# Reading the interface of a minibinder for TusA

The target is the sulfurtransferase TusA from Rhodobacterales.

Target sequence: MITKLDTKGLLCPLPVLKARKTLSKLAQGDILHVYATDPAAIVDMPHYCAESGHILLDIEEQSDGVTLYKIEKN

Starting binder sequence: SYAGMSREEKLRLIRREVRRYRSRNWFGQRDAIKARIHDNMVGGGNPNPTAAQVDAEYETVKKSFSRMLIRALVDQMGLSEADFDRLVRELVQ

In silico complex, binder last:
Amino acid sequence: MITKLDTKGLLCPLPVLKARKTLSKLAQGDILHVYATDPAAIVDMPHYCAESGHILLDIEEQSDGVTLYKIEKN
Amino acid sequence: SYAGMSREEKLRLIRREVRRYRSRNWFGQRDAIKARIHDNMVGGGNPNPTAAQVDAEYETVKKSFSRMLIRALVDQMGLSEADFDRLVRELVQ
Repeated sequence: MITKLDTKGLLCPLPVLKARKTLSKLAQGDILHVYATDPAAIVDMPHYCAESGHILLDIEEQSDGVTLYKIEKN
Repeated sequence: SYAGMSREEKLRLIRREVRRYRSRNWFGQRDAIKARIHDNMVGGGNPNPTAAQVDAEYETVKKSFSRMLIRALVDQMGLSEADFDRLVRELVQ
């Protein structure tokens, strides 16, 4: 199951904290797609995944300064 | 690019960026961050977190993310582990 979370326009750490909340509702193996625009998320999101044990599957640069983080709930 | 910067210029830049991050991203958004922390505590098995519990978690998370930013900048600029340790002591307390 893939869930999408829009955090465009939010400054870190808010995208990570919102991702944490959404991941708490997901089942193991579910996929979360987080859309973010704050460049600091390139540091903060991998850090959160490493600390929480969730799997950062991919980071995809999109148009208009949006970065997509693909995270597997572990 | 950091290729033409001296070690002291790199340290000055890191101090400026970390202080700005802690002021703008954390202090400037503190109410929104604490609301998210509260929500996360409720969902994590503490159905009625106190303000003191939320404040303590806020400080803990702020320290963790601040250290990670310092780690990333030190690595990116090719500085030493001694520089990392010093910056954490100075900036994160």

Every structure and every effect on binding described here is a prediction model's best guess, and none has been measured.

## 1. S64Q

Problem: Ser64, on the binder's second helix, hydrogen-bonds to target His47. What does the longer glutamine do here?

Solution: The mutant scores below the starting design, which remains the template, the design on which the next edit is made. The model cannot place the mutant reliably, so crowding near His47 is only a guess.

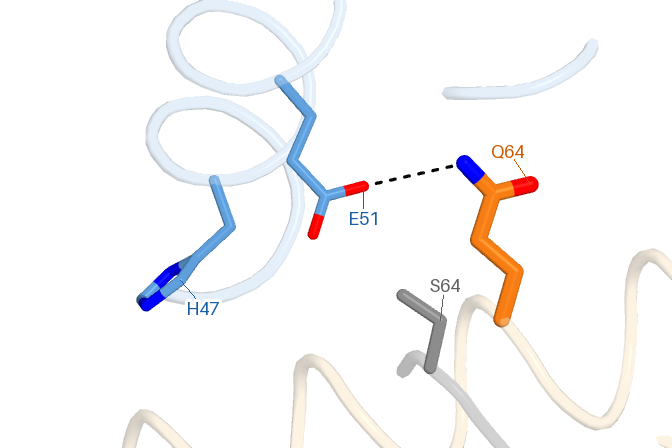
S64Q beside target His47 and Glu51, with the old side chain gray, the new one orange and target residues blue. The close-ups each come from a single predicted structure, whose polar contacts are dashed; the discussion ignores those that don't recur across predictions.

## 2. M68A

Problem: One turn along, binder Met68 rests against target His47. What happens when it is trimmed to alanine?

Solution: The edit is predicted to improve binding greatly and joins the template. Ala68 still touches His47, suggesting that a methyl group suffices and that methionine's bulk hinders a close fit.

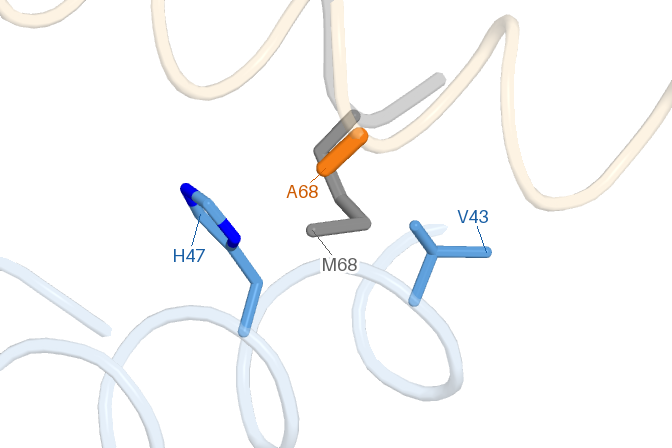
M68A with target Val43 and His47.

## 3. A68P

Problem: Binder Ala68 now lies against target His47. How does proline compare?

Solution: Proline is disfavored by the calculation, so alanine stays. Pro68 touches target Val43 and His47, but binder Ala72 loses Val43. Proline cannot donate a backbone hydrogen bond and probably distorts the helix.

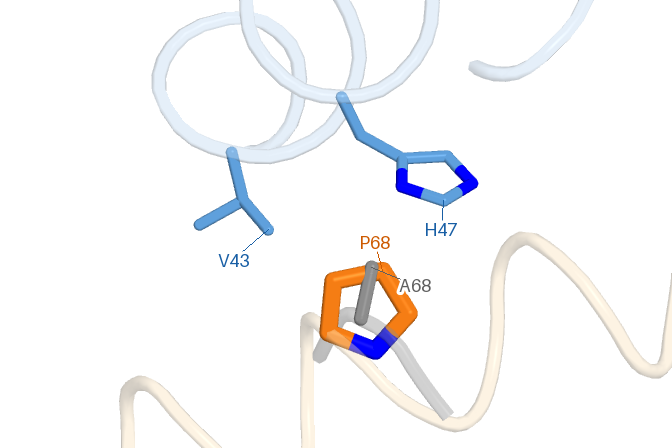
A68P near target Val43 and His47.

## 4. Q29I

Problem: Gln29, on the binder's first helix, hydrogen-bonds to the backbone of target loop residues Leu11 and Cys12 and leans on Leu11 and Leu14. What if it becomes isoleucine?

Solution: The mutant is far less likely to bind, by the model, and no dependable bound arrangement emerges. Isoleucine's side chain cannot form hydrogen bonds, so an anchor to the loop is presumably lost.

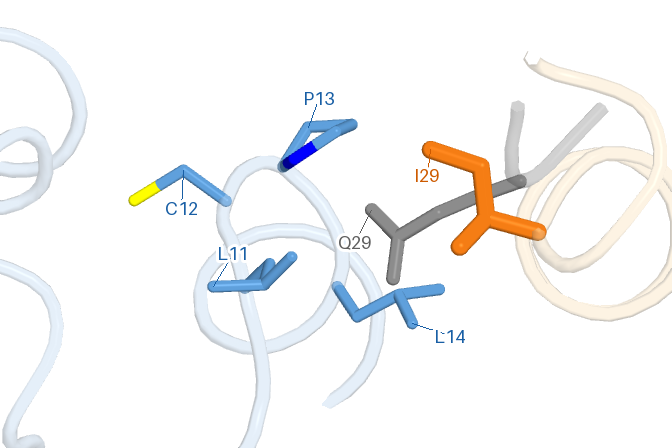
Q29I laid onto the template's pose, with target Leu11, Cys12, Pro13 and Leu14.

## 5. V61M

Problem: Val61, on the binder's second helix, makes no consistent contact with the target. Does methionine change anything?

Solution: The edit is predicted to be beneficial and is carried forward with M68A. Met61 reaches target Leu17, and its longer, flexible side chain likely adds hydrophobic contact across a gap that valine cannot span.

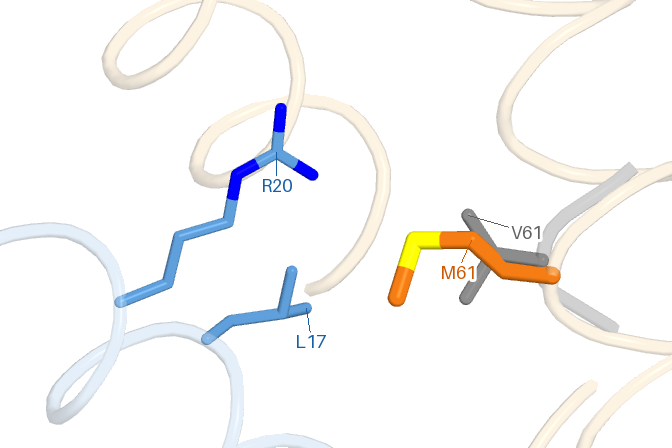
V61M with target Leu17 and Arg20.

## 6. N40W

Problem: Binder Asn40, on the first helix, hydrogen-bonds to the backbone of target Leu17 and Lys21 and touches Arg20 and Lys21. How does tryptophan fare?

Solution: It scores about level with the template and is not kept. Trp40 lies against target Arg20 and Ser24 without those hydrogen bonds. Binder Asp39 loses its backbone bond and packing with target Lys21, and binder Glu57 its salt bridge to Arg20. The ring's new contact may offset these losses.

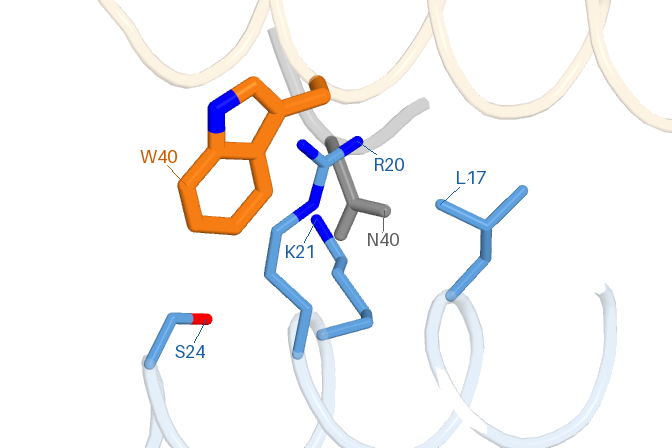
N40W among target Leu17, Arg20, Lys21 and Ser24.

## 7. R24W

Problem: Binder Arg24, on the first helix, rests on target Leu11. What does tryptophan offer this hydrophobic neighbor?

Solution: The edit is predicted to be strongly deleterious. Trp24 finds no lasting contact with the target. Arginine's flexible stem can apparently lie along Leu11 where a rigid ring cannot.

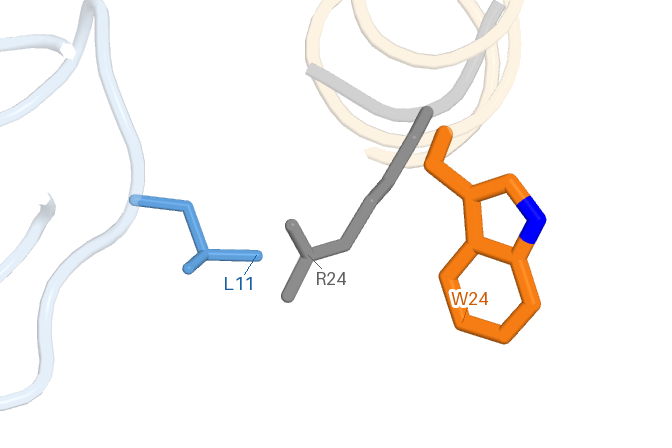
R24W beside target Leu11.

## 8. S64Y

Problem: In the current template, binder Ser64 hydrogen-bonds to target His47 and Glu51. What if tyrosine supplies the hydroxyl instead?

Solution: This mutant scores far below the template. Tyr64 still bonds to His47 but only rests against Glu51. Binder Phe65 loses target Val16, while binder Ile37 gains target Leu17. Taken with S64Q, this suggests that larger side chains disturb how the helix sits.

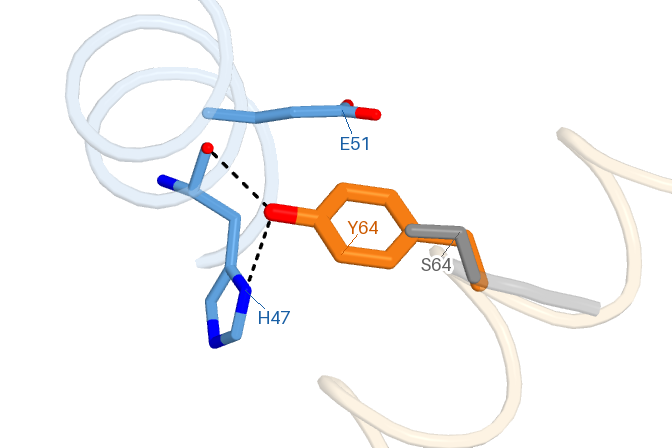
S64Y with target His47 and Glu51.

## 9. Y21K

Problem: Binder Tyr21, on the first helix, touches target Ala40 and hydrogen-bonds to Asp44. How does a positively charged lysine do beside that aspartate?

Solution: The edit is predicted to impair binding. Lys21 of the binder only grazes Ala40 and forms no salt bridge. Binder Asn25, Asn40 and Ser64 also lose hydrogen bonds to the target. Tyrosine's ring probably both fills space and holds its hydroxyl in position.

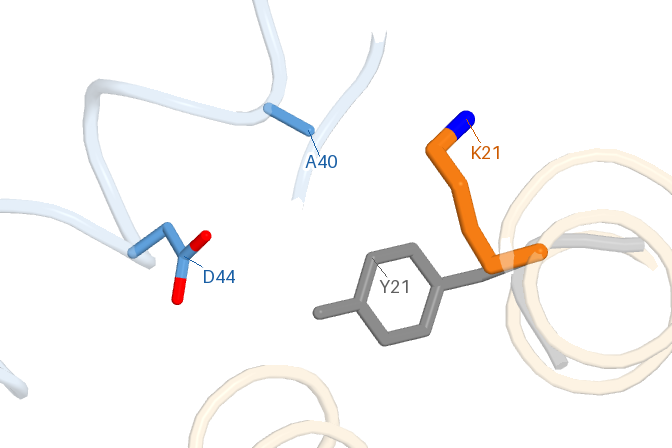
Y21K near target Ala40 and Asp44.

## 10. A68I

Problem: Binder Ala68 meets target His47 with just a methyl group. What follows from isoleucine?

Solution: The calculation strongly disfavors it. Ile68 touches target Val43 as well as His47, but binder Ser64 loses its backbone hydrogen bond to His47 and its bond to target Glu51. As with methionine, bulk here seems to hold the helices apart.

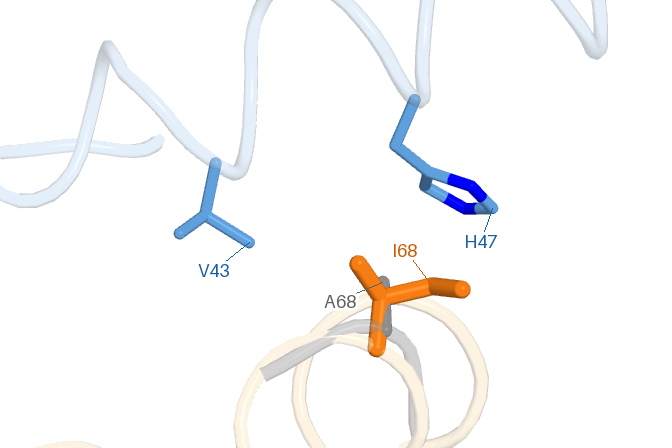
A68I with target Val43 and His47.

## 11. D39W

Problem: Binder Asp39, on the first helix, engages target Lys21 through packing, a backbone hydrogen bond and a salt bridge. What is the effect of tryptophan?

Solution: By the model, the mutant is less likely to bind. Trp39 keeps the packing and backbone bond but has no charge to pair with lysine. The large ring may be an awkward fit here.

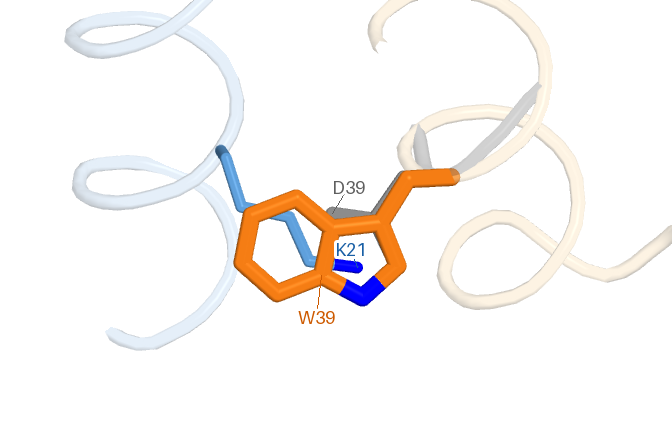
D39W beside target Lys21.

## 12. D39N

Problem: Asparagine resembles binder Asp39 in shape but is uncharged. How does it serve against target Lys21?

Solution: The mutant scores below the template. Asn39 retains only the backbone hydrogen bond, and binder Asn40 loses its own bond to the Lys21 backbone. That wider loosening may contribute.

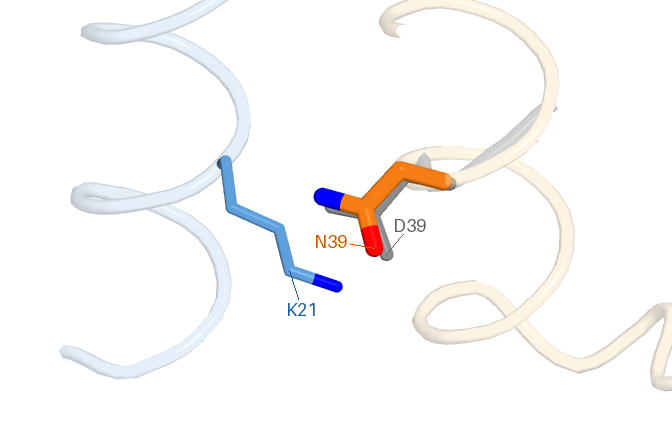
D39N beside target Lys21.

## 13. I33V

Problem: Binder Ile33, on the first helix, sits against target Pro13 and Leu17. Does shortening it to valine matter?

Solution: The edit is predicted to be neutral, and isoleucine stays. Val33 touches target Pro13 and Leu14, and binder Gln29 stops packing against target Leu11. Binder Ile37 picks up Leu17, which may compensate.

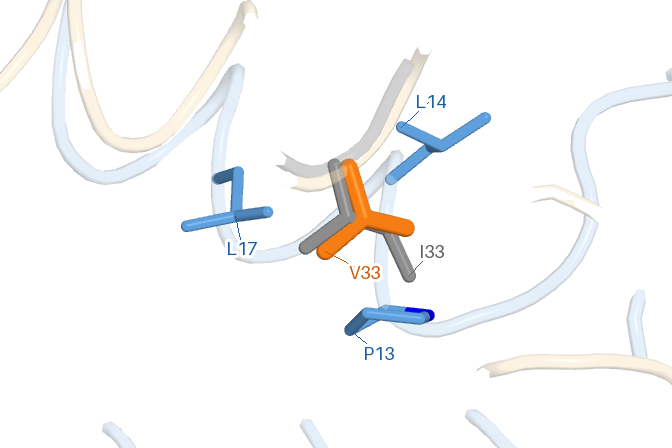
I33V with target Pro13, Leu14 and Leu17.

## 14. D39L

Problem: What happens when binder Asp39, the salt-bridge partner of target Lys21, becomes a hydrophobic leucine?

Solution: Predicted binding is about unchanged, and the template keeps aspartate. Leu39 holds only the backbone hydrogen bond, and binder Ser64 loses its bond to target Glu51. The salt bridge thus appears dispensable, and the contacts do not explain why leucine fares better than tryptophan or asparagine.

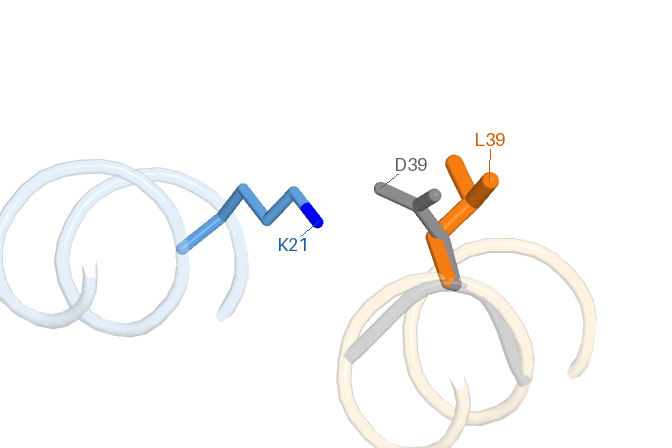
D39L beside target Lys21.

## 15. Q29F

Problem: Binder Gln29 bonds to the backbone of target Leu11 and Cys12 while touching Leu11 and Leu14. How does phenylalanine do among these leucines?

Solution: The edit is predicted to impair binding severely, and the model settles on no trustworthy complex. As with isoleucine, a hydrophobic side chain seems no substitute for the amide's hydrogen bonds.

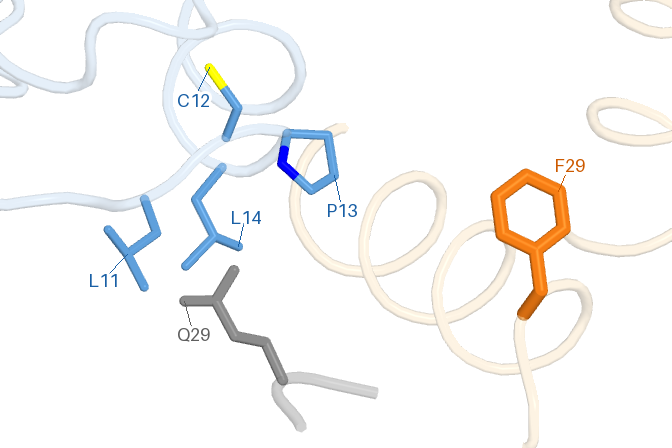
Q29F laid onto the template's pose, with target Leu11, Cys12, Pro13 and Leu14.

## 16. M61F

Problem: Binder Met61 contacts target Leu17. What does phenylalanine do in its place?

Solution: The mutant scores far below the template. Phe61 touches target Leu17 and Arg20, and binder Ile37 also reaches Leu17, but binder Ser64 loses its bond to target Glu51. The rigid ring may shift the helix where methionine can bend to fit.

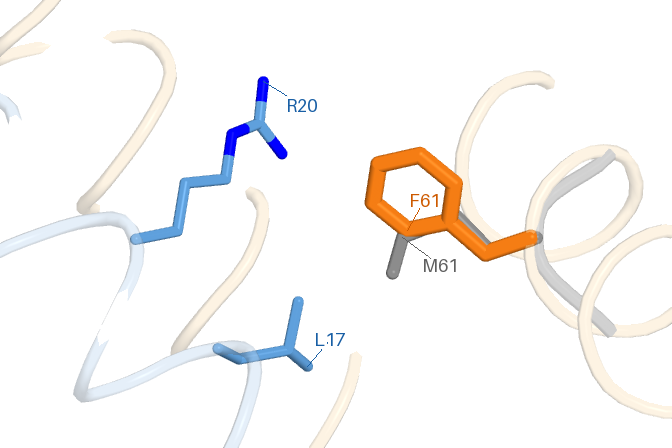
M61F with target Leu17 and Arg20.

## 17. R36E

Problem: Binder Arg36, on the first helix, lies against target Leu17 and Lys18, bringing like charges together. What comes of reversing its charge with glutamate?

Solution: The calculation is about indifferent, so arginine remains. Glu36 keeps Leu17 and forms a salt bridge with Lys18, and binder Ile37 gains Leu17, but binder Asp39 loses its backbone bond to target Lys21. Gains and losses may cancel.

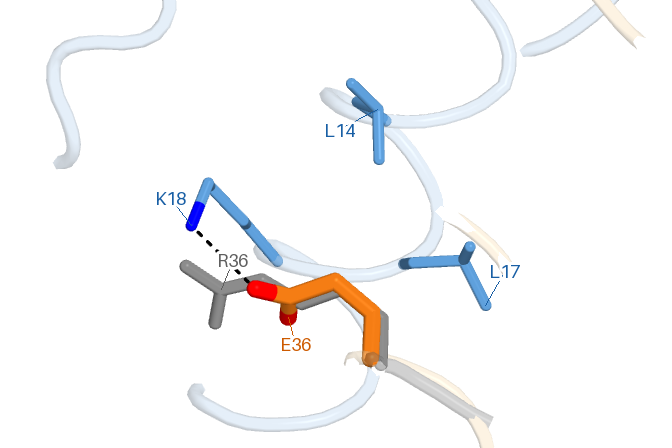
R36E near target Leu14, Leu17 and Lys18.

## 18. W26F

Problem: Binder Trp26, on the first helix, rests on target Pro13. How does the smaller aromatic phenylalanine compare?

Solution: The mutant is much less likely to bind, by the model. Phe26 still touches Pro13, as binder Met61 now does, but binder Asp39 loses packing and Asn40 a hydrogen bond at target Lys21. The larger ring may help seat the whole helix, though the contacts hardly explain so large a drop.

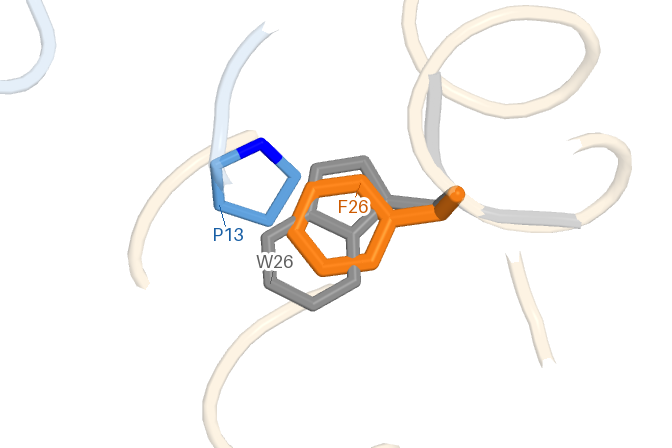
W26F beside target Pro13.

## What TusA wants from a binder

The best design carries M68A and V61M and scores far above the start, with a confidently predicted interface.

Final binder sequence: SYAGMSREEKLRLIRREVRRYRSRNWFGQRDAIKARIHDNMVGGGNPNPTAAQVDAEYETMKKSFSRALIRALVDQMGLSEADFDRLVRELVQ

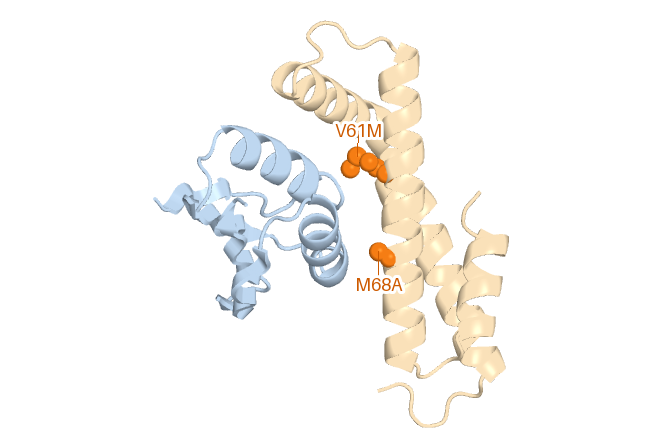
The final complex, with the target pale blue, the binder pale orange and the side chains changed by V61M and M68A as orange spheres.

On the binder's first helix, the predictions favor Gln29 for hydrogen bonds to the target's loop backbone, the broad ring of Trp26 on target Pro13, flexible Arg24 along target Leu11, and Tyr21 bonding to target Asp44. On the second helix, they favor flexible, hydrophobic Met61 against target Leu17 and small residues, Ser64 and Ala68, against target His47.

Binder positions 33, 36 and 40 each tolerate the one substitution tried, while position 39 accepts leucine but not tryptophan or asparagine. The predictions argue against bulk at 64 or 68, proline at 68, hydrophobic replacements at 29, rigid rings at 24 or 61, a smaller ring at 26 and lysine at 21.